# Reading a Nanobody Interface on a DUF2493 Protein

The target, a bacterial DUF2493 domain-containing protein: MMHIIIAGSRNFNDYSVVEKEMMNYIGKFIGKLEIEIISGGATGVDALGERFAREHNLPLRIVPADWKTYGRSAGPRRNEQMARMAGTLVAFWDGKSRGTKNMIKMAWKHGLIVKVVNV

The starting nanobody: QVQLVESGGGLVQPGGSLRLSCVASGFTFSTNSDYNYGWFRQAPGKEREGLSRINLFTLGFTSYSDSVKGRFTISRDNAKNTVYLQMNSLKPEDTAVYYCARNRPLLLLGRGYAYWGQGTQVTVSS

Folding the sequences together gives this model.
Amino acid sequence: MMHIIIAGSRNFNDYSVVEKEMMNYIGKFIGKLEIEIISGGATGVDALGERFAREHNLPLRIVPADWKTYGRSAGPRRNEQMARMAGTLVAFWDGKSRGTKNMIKMAWKHGLIVKVVNV
Amino acid sequence: QVQLVESGGGLVQPGGSLRLSCVASGFTFSTNSDYNYGWFRQAPGKEREGLSRINLFTLGFTSYSDSVKGRFTISRDNAKNTVYLQMNSLKPEDTAVYYCARNRPLLLLGRGYAYWGQGTQVTVSS
């Protein structure tokens, strides 16, 4: 099974961009390979990635941040947890989001294939 | 037991090219896997730098660091259990020991690249 993180800016809500880019990368493998989508459970790109998984009948795993327990470190902890369970990150990043920058950094640190889509 | 062995290093003039090989043994390349191979380098007195990564080849995905993008190309030959790094337009700052590595299986606890080769020296000098 291939595990792919879809992550990005919390304020980005254009599903057509996520659909197009994900179909460019994995469209020919849907139905031929087992692919699980991993989401951080936030708004924006995370929610669009969850929608992509549902609309294409892909397994979905949501890894939410525990803000109550860890406060300001919850996001980075969740991002590293996701990086440890996947081989690939597709990030939809505005170049400014610090959470998305951290996700990209964690993915590179943990040896993932990293694809950044500028949005 | 997984073993990675690099070869193809040497002395080359600026602007030259080299092709590194990394032969893997103790496993076969698999499909439906998140396994990635990476090339790394370390110059004296510097931290190890990740250069390029390639998936274990059901998706054909690659990624590159900004320092080598456009000059270096990672590729694989599953029949030979070998990963390659084609290095073009070499510069003196590319002088380093180059390492091949593979990440851990997702079912094993741990982080990042766990299996490392011994390294091969690349020297770019006039």

The site spans the target's first residues, a helix bearing Tyr25 and Phe29, the stretch from Arg84 to Gly87, and a helix, loop and strand running from Ala107 to Lys115. Numbering is sequential along each chain, without an antibody scheme, and all edits belong to the binder. Every structure and outcome here comes from computation, not measurement.

## 1. Asp34Leu

Is this binder improved by Asp34Leu?

Prediction: It appears not; binding worsens greatly.

Asp34, in CDR1, lies against target Met2, His3, Ala86 and Gly87, hydrogen-bonding to both the backbone and side chain of His3. Leucine is similar in size but cannot make those bonds, which may be why the variant finds no reliable placement.

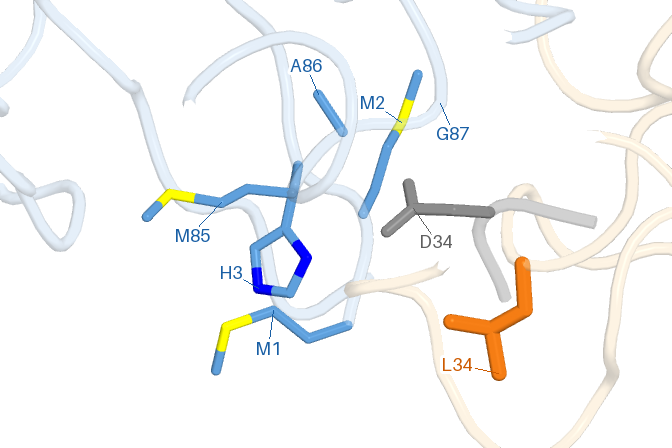
Asp34Leu, with the old side chain gray, the new one orange, and target residues including Met2, His3 and Gly87 blue. Throughout, dashed lines are the polar contacts of just the one model drawn; a bond that most other predictions lack is treated as absent in the text.

## 2. Asp34Tyr and Arg111Ile

Were the binder to carry Asp34Tyr and Arg111Ile, how would it fare?

Prediction: Likely far worse than the working design.

Arg111, in CDR3, touches target Arg84 and His110, close to the positive charges of target Arg84 and Lys109. Isoleucine removes that possible repulsion, while tyrosine replaces the hydrogen-bonded aspartate. No dependable complex emerges, and the pair does not separate the two effects.

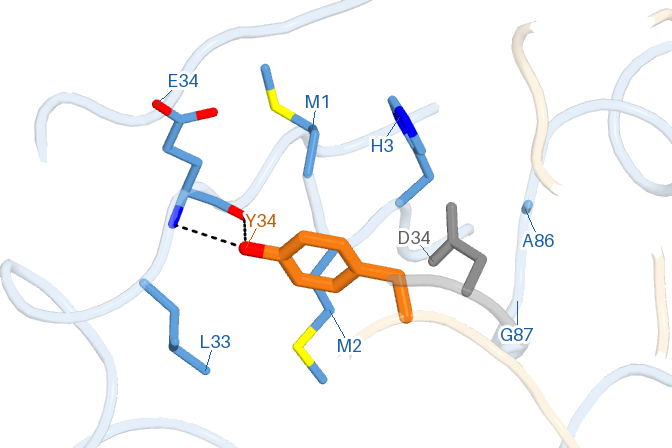
Asp34Tyr near target Met1, Met2, His3 and Gly87.

## 3. Asn32Met

After Asn32Met, does the binder attach better than before?

Prediction: No, it attaches less well.

The backbone of CDR1 Asn32 hydrogen-bonds to that of target Met1. Methionine instead leans on target Leu33. Binder Thr58 reaches target Phe29, but binder Leu59 leaves target Met2 and Phe29, and binder Ser65 leaves target Trp108. The new contacts apparently cannot repay the losses.

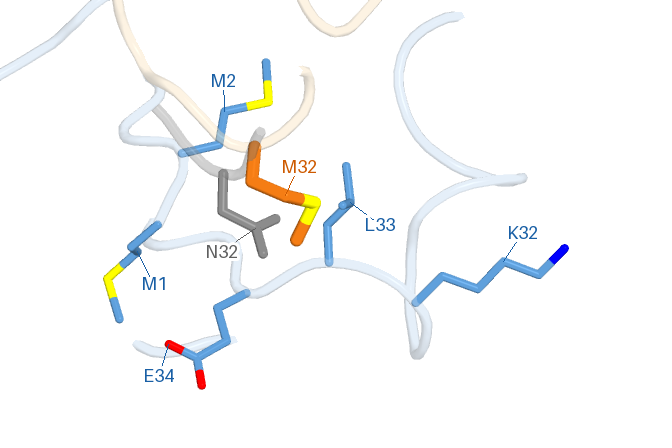
Asn32Met beside target Met1, Leu33 and Glu34.

## 4. Phe61Leu

Does Phe61Leu improve binding, or is it a liability?

Prediction: Neither; it is about neutral.

Phe61, in CDR2, rests against target Tyr25, Thr88 and Ile113. Leucine keeps only Tyr25, and other contacts shift, suggesting that a smaller hydrophobic group suffices. Without a gain, phenylalanine stays.

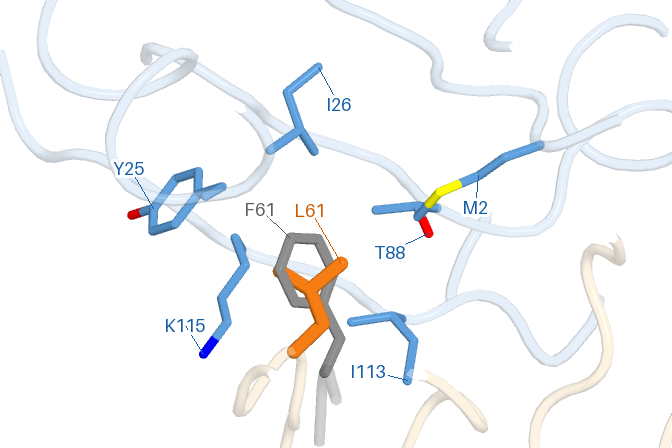
Phe61Leu among target Tyr25, Thr88 and Ile113.

## 5. Asp34Ser

Does Asp34Ser weaken binding?

Prediction: Yes, it does.

The variant cannot be placed with confidence. Serine is polar, but probably too short to reproduce the carboxylate's hydrogen bonds to target His3.

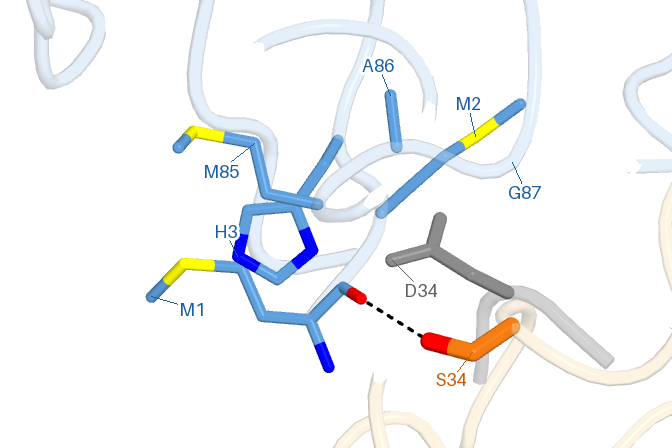
Asp34Ser facing target Met2, His3 and Gly87.

## 6. Arg111Tyr

Frankly, is Arg111Tyr bad news for binding?

Prediction: No, it is roughly neutral news.

Tyrosine removes a positive charge near target Arg84 and Lys109, but loses the Arg84 contact and only grazes target His110. Binder Leu59 and Leu106 also lose contacts. Charge relief and lost packing may cancel, and the starting sequence remains the working design.

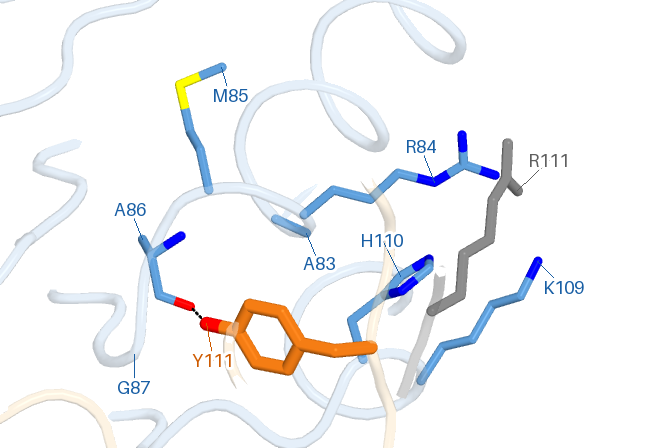
Arg111Tyr near target Arg84, Lys109 and His110.

## 7. Asp34His

Is this binder improved by Asp34His?

Prediction: It appears not; binding worsens.

Histidine touches target Met1 and hydrogen-bonds to its backbone, giving up aspartate's contacts around target His3. A hydrogen bond to a different partner seems a poor substitute.

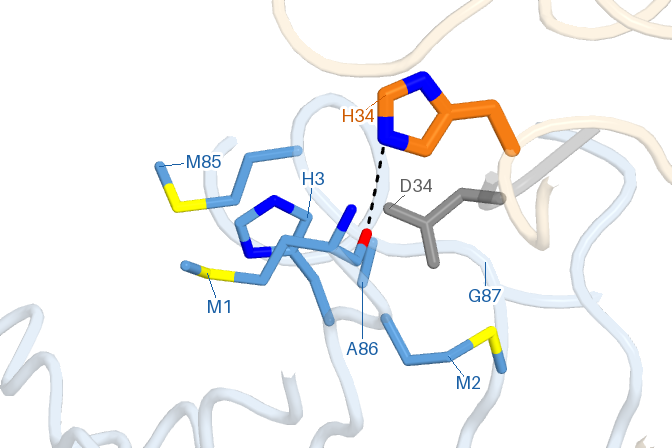
Asp34His alongside target Met1, Met2 and His3.

## 8. Phe57Asp

Were the binder to carry Phe57Asp, how would it fare?

Prediction: Likely better than the working design.

Neither residue at this CDR2 position holds a lasting target contact, and binder Asn36, Phe61 and Leu106 lose interactions, so the contacts do not explain the gain. Perhaps a polar group suits this spot better than an unpartnered ring. Phe57Asp is carried forward.

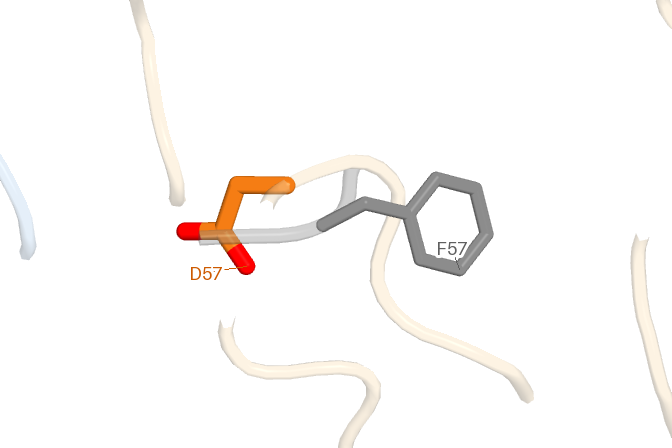
Phe57Asp, with no target residue close enough to draw.

## 9. Asp34Tyr and Gly110Glu

After Asp34Tyr and Gly110Glu, does the binder attach better?

Prediction: No, it attaches far less well.

Gly110, in CDR3, just brushes target Arg84, so glutamate could in principle pair with that charge. But Asp34, now hydrogen-bonded to target His3 and Gly87, gives way to a bulky ring, and no convincing complex forms. The earlier single edits make position 34 the likelier cause, though this variant cannot isolate it.

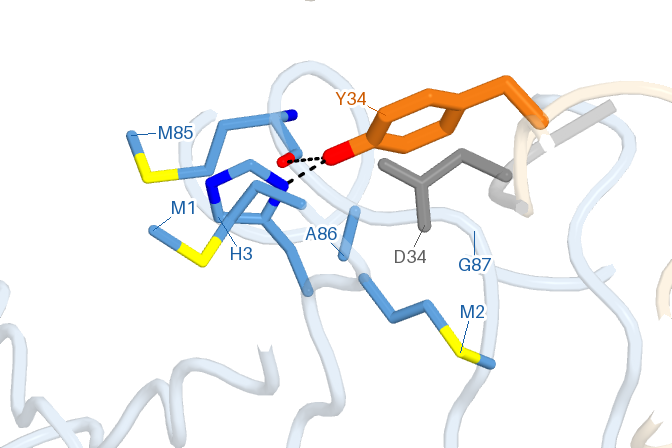
Asp34Tyr beside target His3, Ala86 and Gly87.

## 10. Arg104Asp

Does Arg104Asp improve binding, or is it a liability?

Prediction: It is a liability.

This CDR3 position has no persistent target partner before or after. Contacts even appear elsewhere, including a hydrogen bond from binder Asn36 to target Gly87, so they leave the decline unexplained. Reversing the charge may disturb the loop.

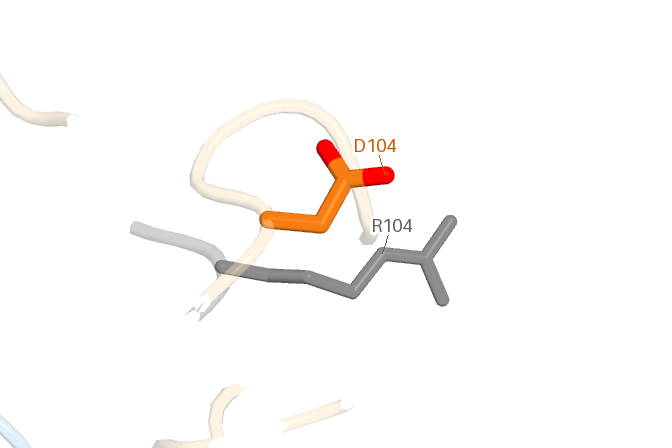
Arg104Asp, with no target residue within drawing range.

## 11. Thr58Pro

Does Thr58Pro weaken binding?

Prediction: No, it strengthens it.

Threonine only skims target Phe29, and proline makes no consistent contact in this variant. Because proline restricts its own backbone, it may hold CDR2 in a useful shape. Thr58Pro joins the working design.

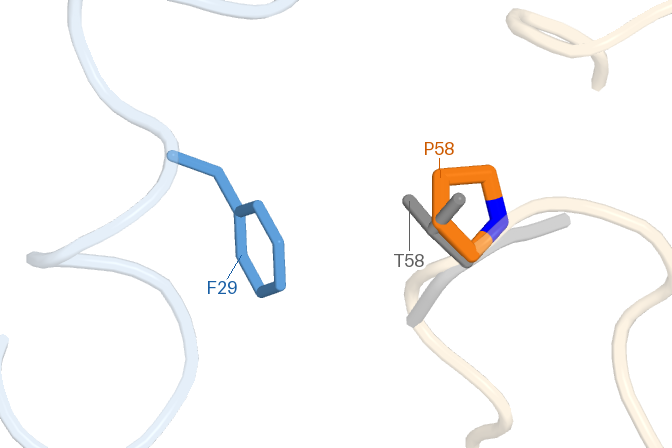
Thr58Pro next to target Phe29.

## 12. Asn55Ala and Leu109Thr

Are Asn55Ala and Leu109Thr bad news for binding?

Prediction: No, good news: binding rises.

In CDR2, alanine preserves asparagine's contact with target Ile113, offering a small nonpolar group to a nonpolar partner. Position 109, in CDR3, has no regular contact either way. Binder Asp57 now meets target Met2, which binder Phe61 releases, and binder Leu59 reaches target Ile26. Neither edit can take the credit alone; both are kept.

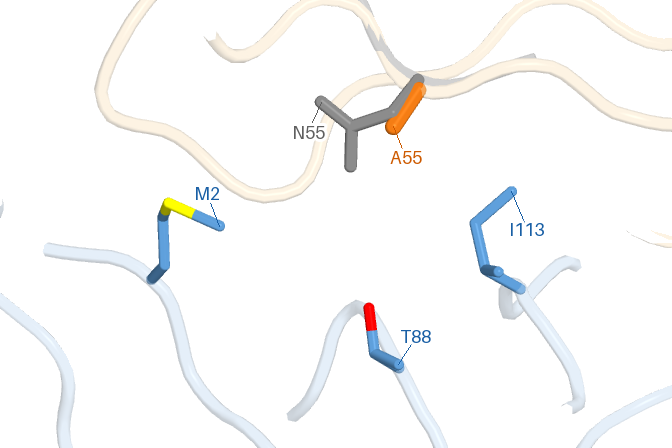
Asn55Ala near target Met2, Thr88 and Ile113.

## 13. Pro58Leu

Is this binder improved by Pro58Leu?

Prediction: It appears not; binding worsens.

In the current working design, Pro58 sits against target Phe29 and Leu33. Leucine retains both partners, which suggests that proline's backbone constraint contributes something beyond contact.

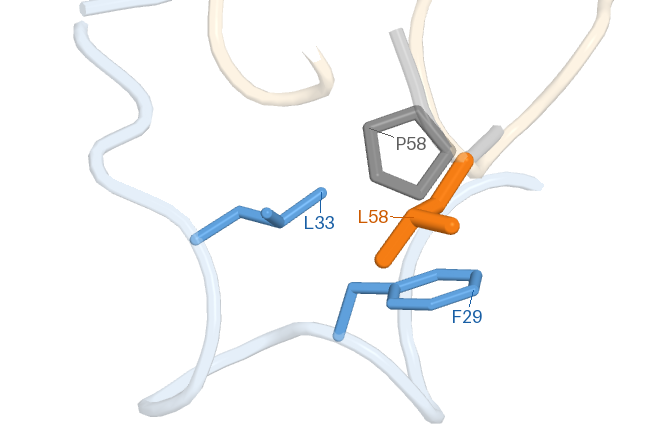
Pro58Leu beside target Phe29 and Leu33.

## 14. Pro58Val

How would the binder fare with Pro58Val?

Prediction: Likely worse than the working design.

Valine keeps target Phe29 but loses target Leu33. Like threonine and leucine, it lacks proline's ring, again pointing to loop shape. Proline stays.

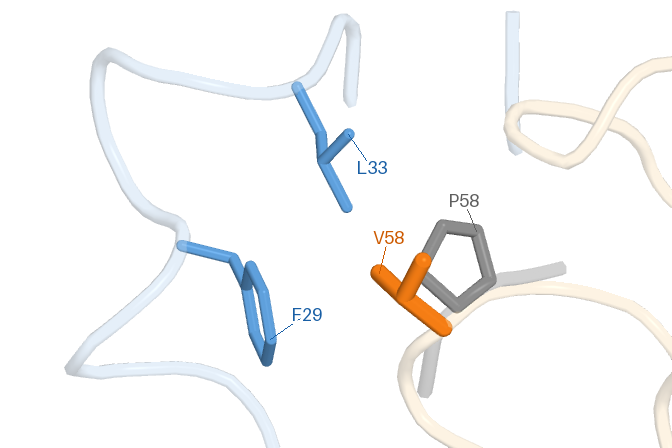
Pro58Val beside target Phe29 and Leu33.

## 15. Asp57Tyr

After Asp57Tyr, does the binder attach better than before?

Prediction: No, it attaches less well.

Tyrosine loses aspartate's contact with target Met2, and binder Leu59 lets go of target Met2 and Ile26, although binder Phe61 picks up the latter. As with the original phenylalanine, an aromatic ring seems to find no partner here.

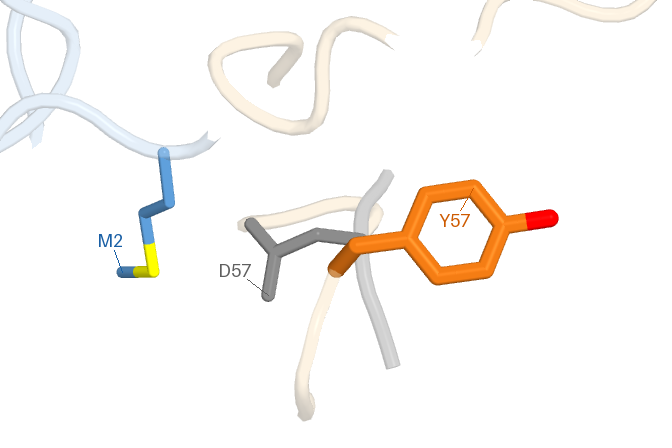
Asp57Tyr near target Met2.

## 16. Tyr37Met

Does Tyr37Met improve binding, or is it a liability?

Prediction: It improves binding.

Neither side chain at this CDR1 position steadily touches the target. Elsewhere, binder Asn32, Leu59 and Phe61 gain packing against target Met1, Tyr25 and Lys115 respectively, while binder Ser65 leaves target Trp108. Flexible methionine may let the loops settle differently. The edit is kept.

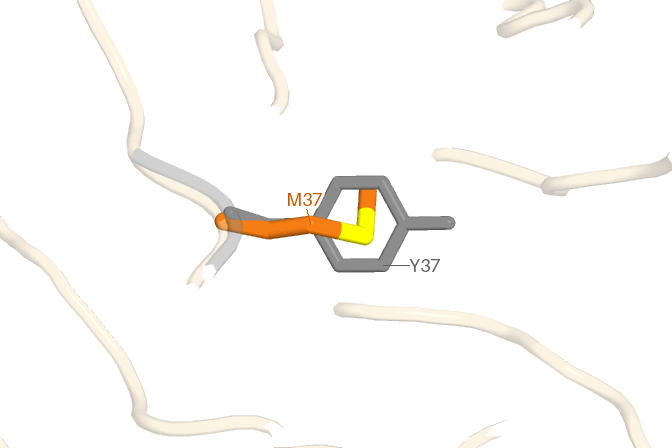
Tyr37Met, with no target residue near enough to show.

## The resulting design

The best design carries Tyr37Met, Asn55Ala, Phe57Asp, Thr58Pro and Leu109Thr. It is predicted to bind far better than the start, with a confidently modelled interface.

Its sequence: QVQLVESGGGLVQPGGSLRLSCVASGFTFSTNSDYNMGWFRQAPGKEREGLSRIALDPLGFTSYSDSVKGRFTISRDNAKNTVYLQMNSLKPEDTAVYYCARNRPLLLTGRGYAYWGQGTQVTVSS

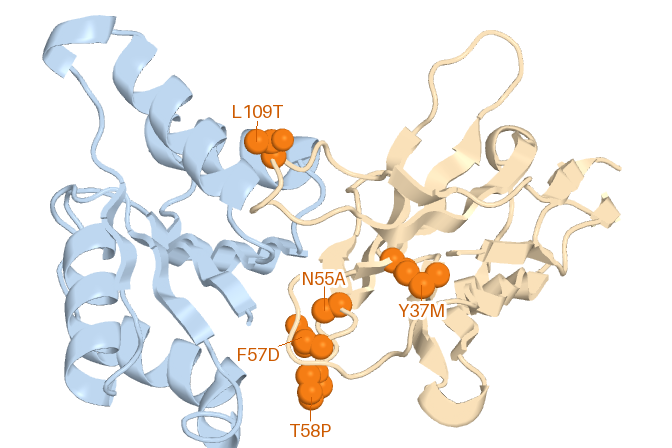
The whole final complex, target pale blue and binder pale orange, with side chains that differ from the start as orange spheres.

## What does this target want from a binder?

The predictions favor a polar anchor with hydrophobic packing beside it. The anchor is binder Asp34, hydrogen-bonded to target His3 and Gly87. Binder Asn32 pairs with the backbone of target Met1. Binder Asn36, Arg53, Ser63 and Asn103 hydrogen-bond to the target backbone from Trp108 to Val114, though no variant tests them.

CDR2 supplies much of the packing. Its Pro58, Leu59 and Phe61 together cover target Tyr25, Ile26, Phe29 and Leu33, while its Ala55 meets target Ile113. In the binder, the predictions prefer aspartate at 57, proline at 58 and methionine at 37, and accept leucine at 61 or tyrosine at 111. Ala55 and Thr109 are supported only as a pair.

The predictions argue against replacing binder Asp34, and against methionine at 32, aromatic rings at 57, branched side chains at 58, or aspartate at 104.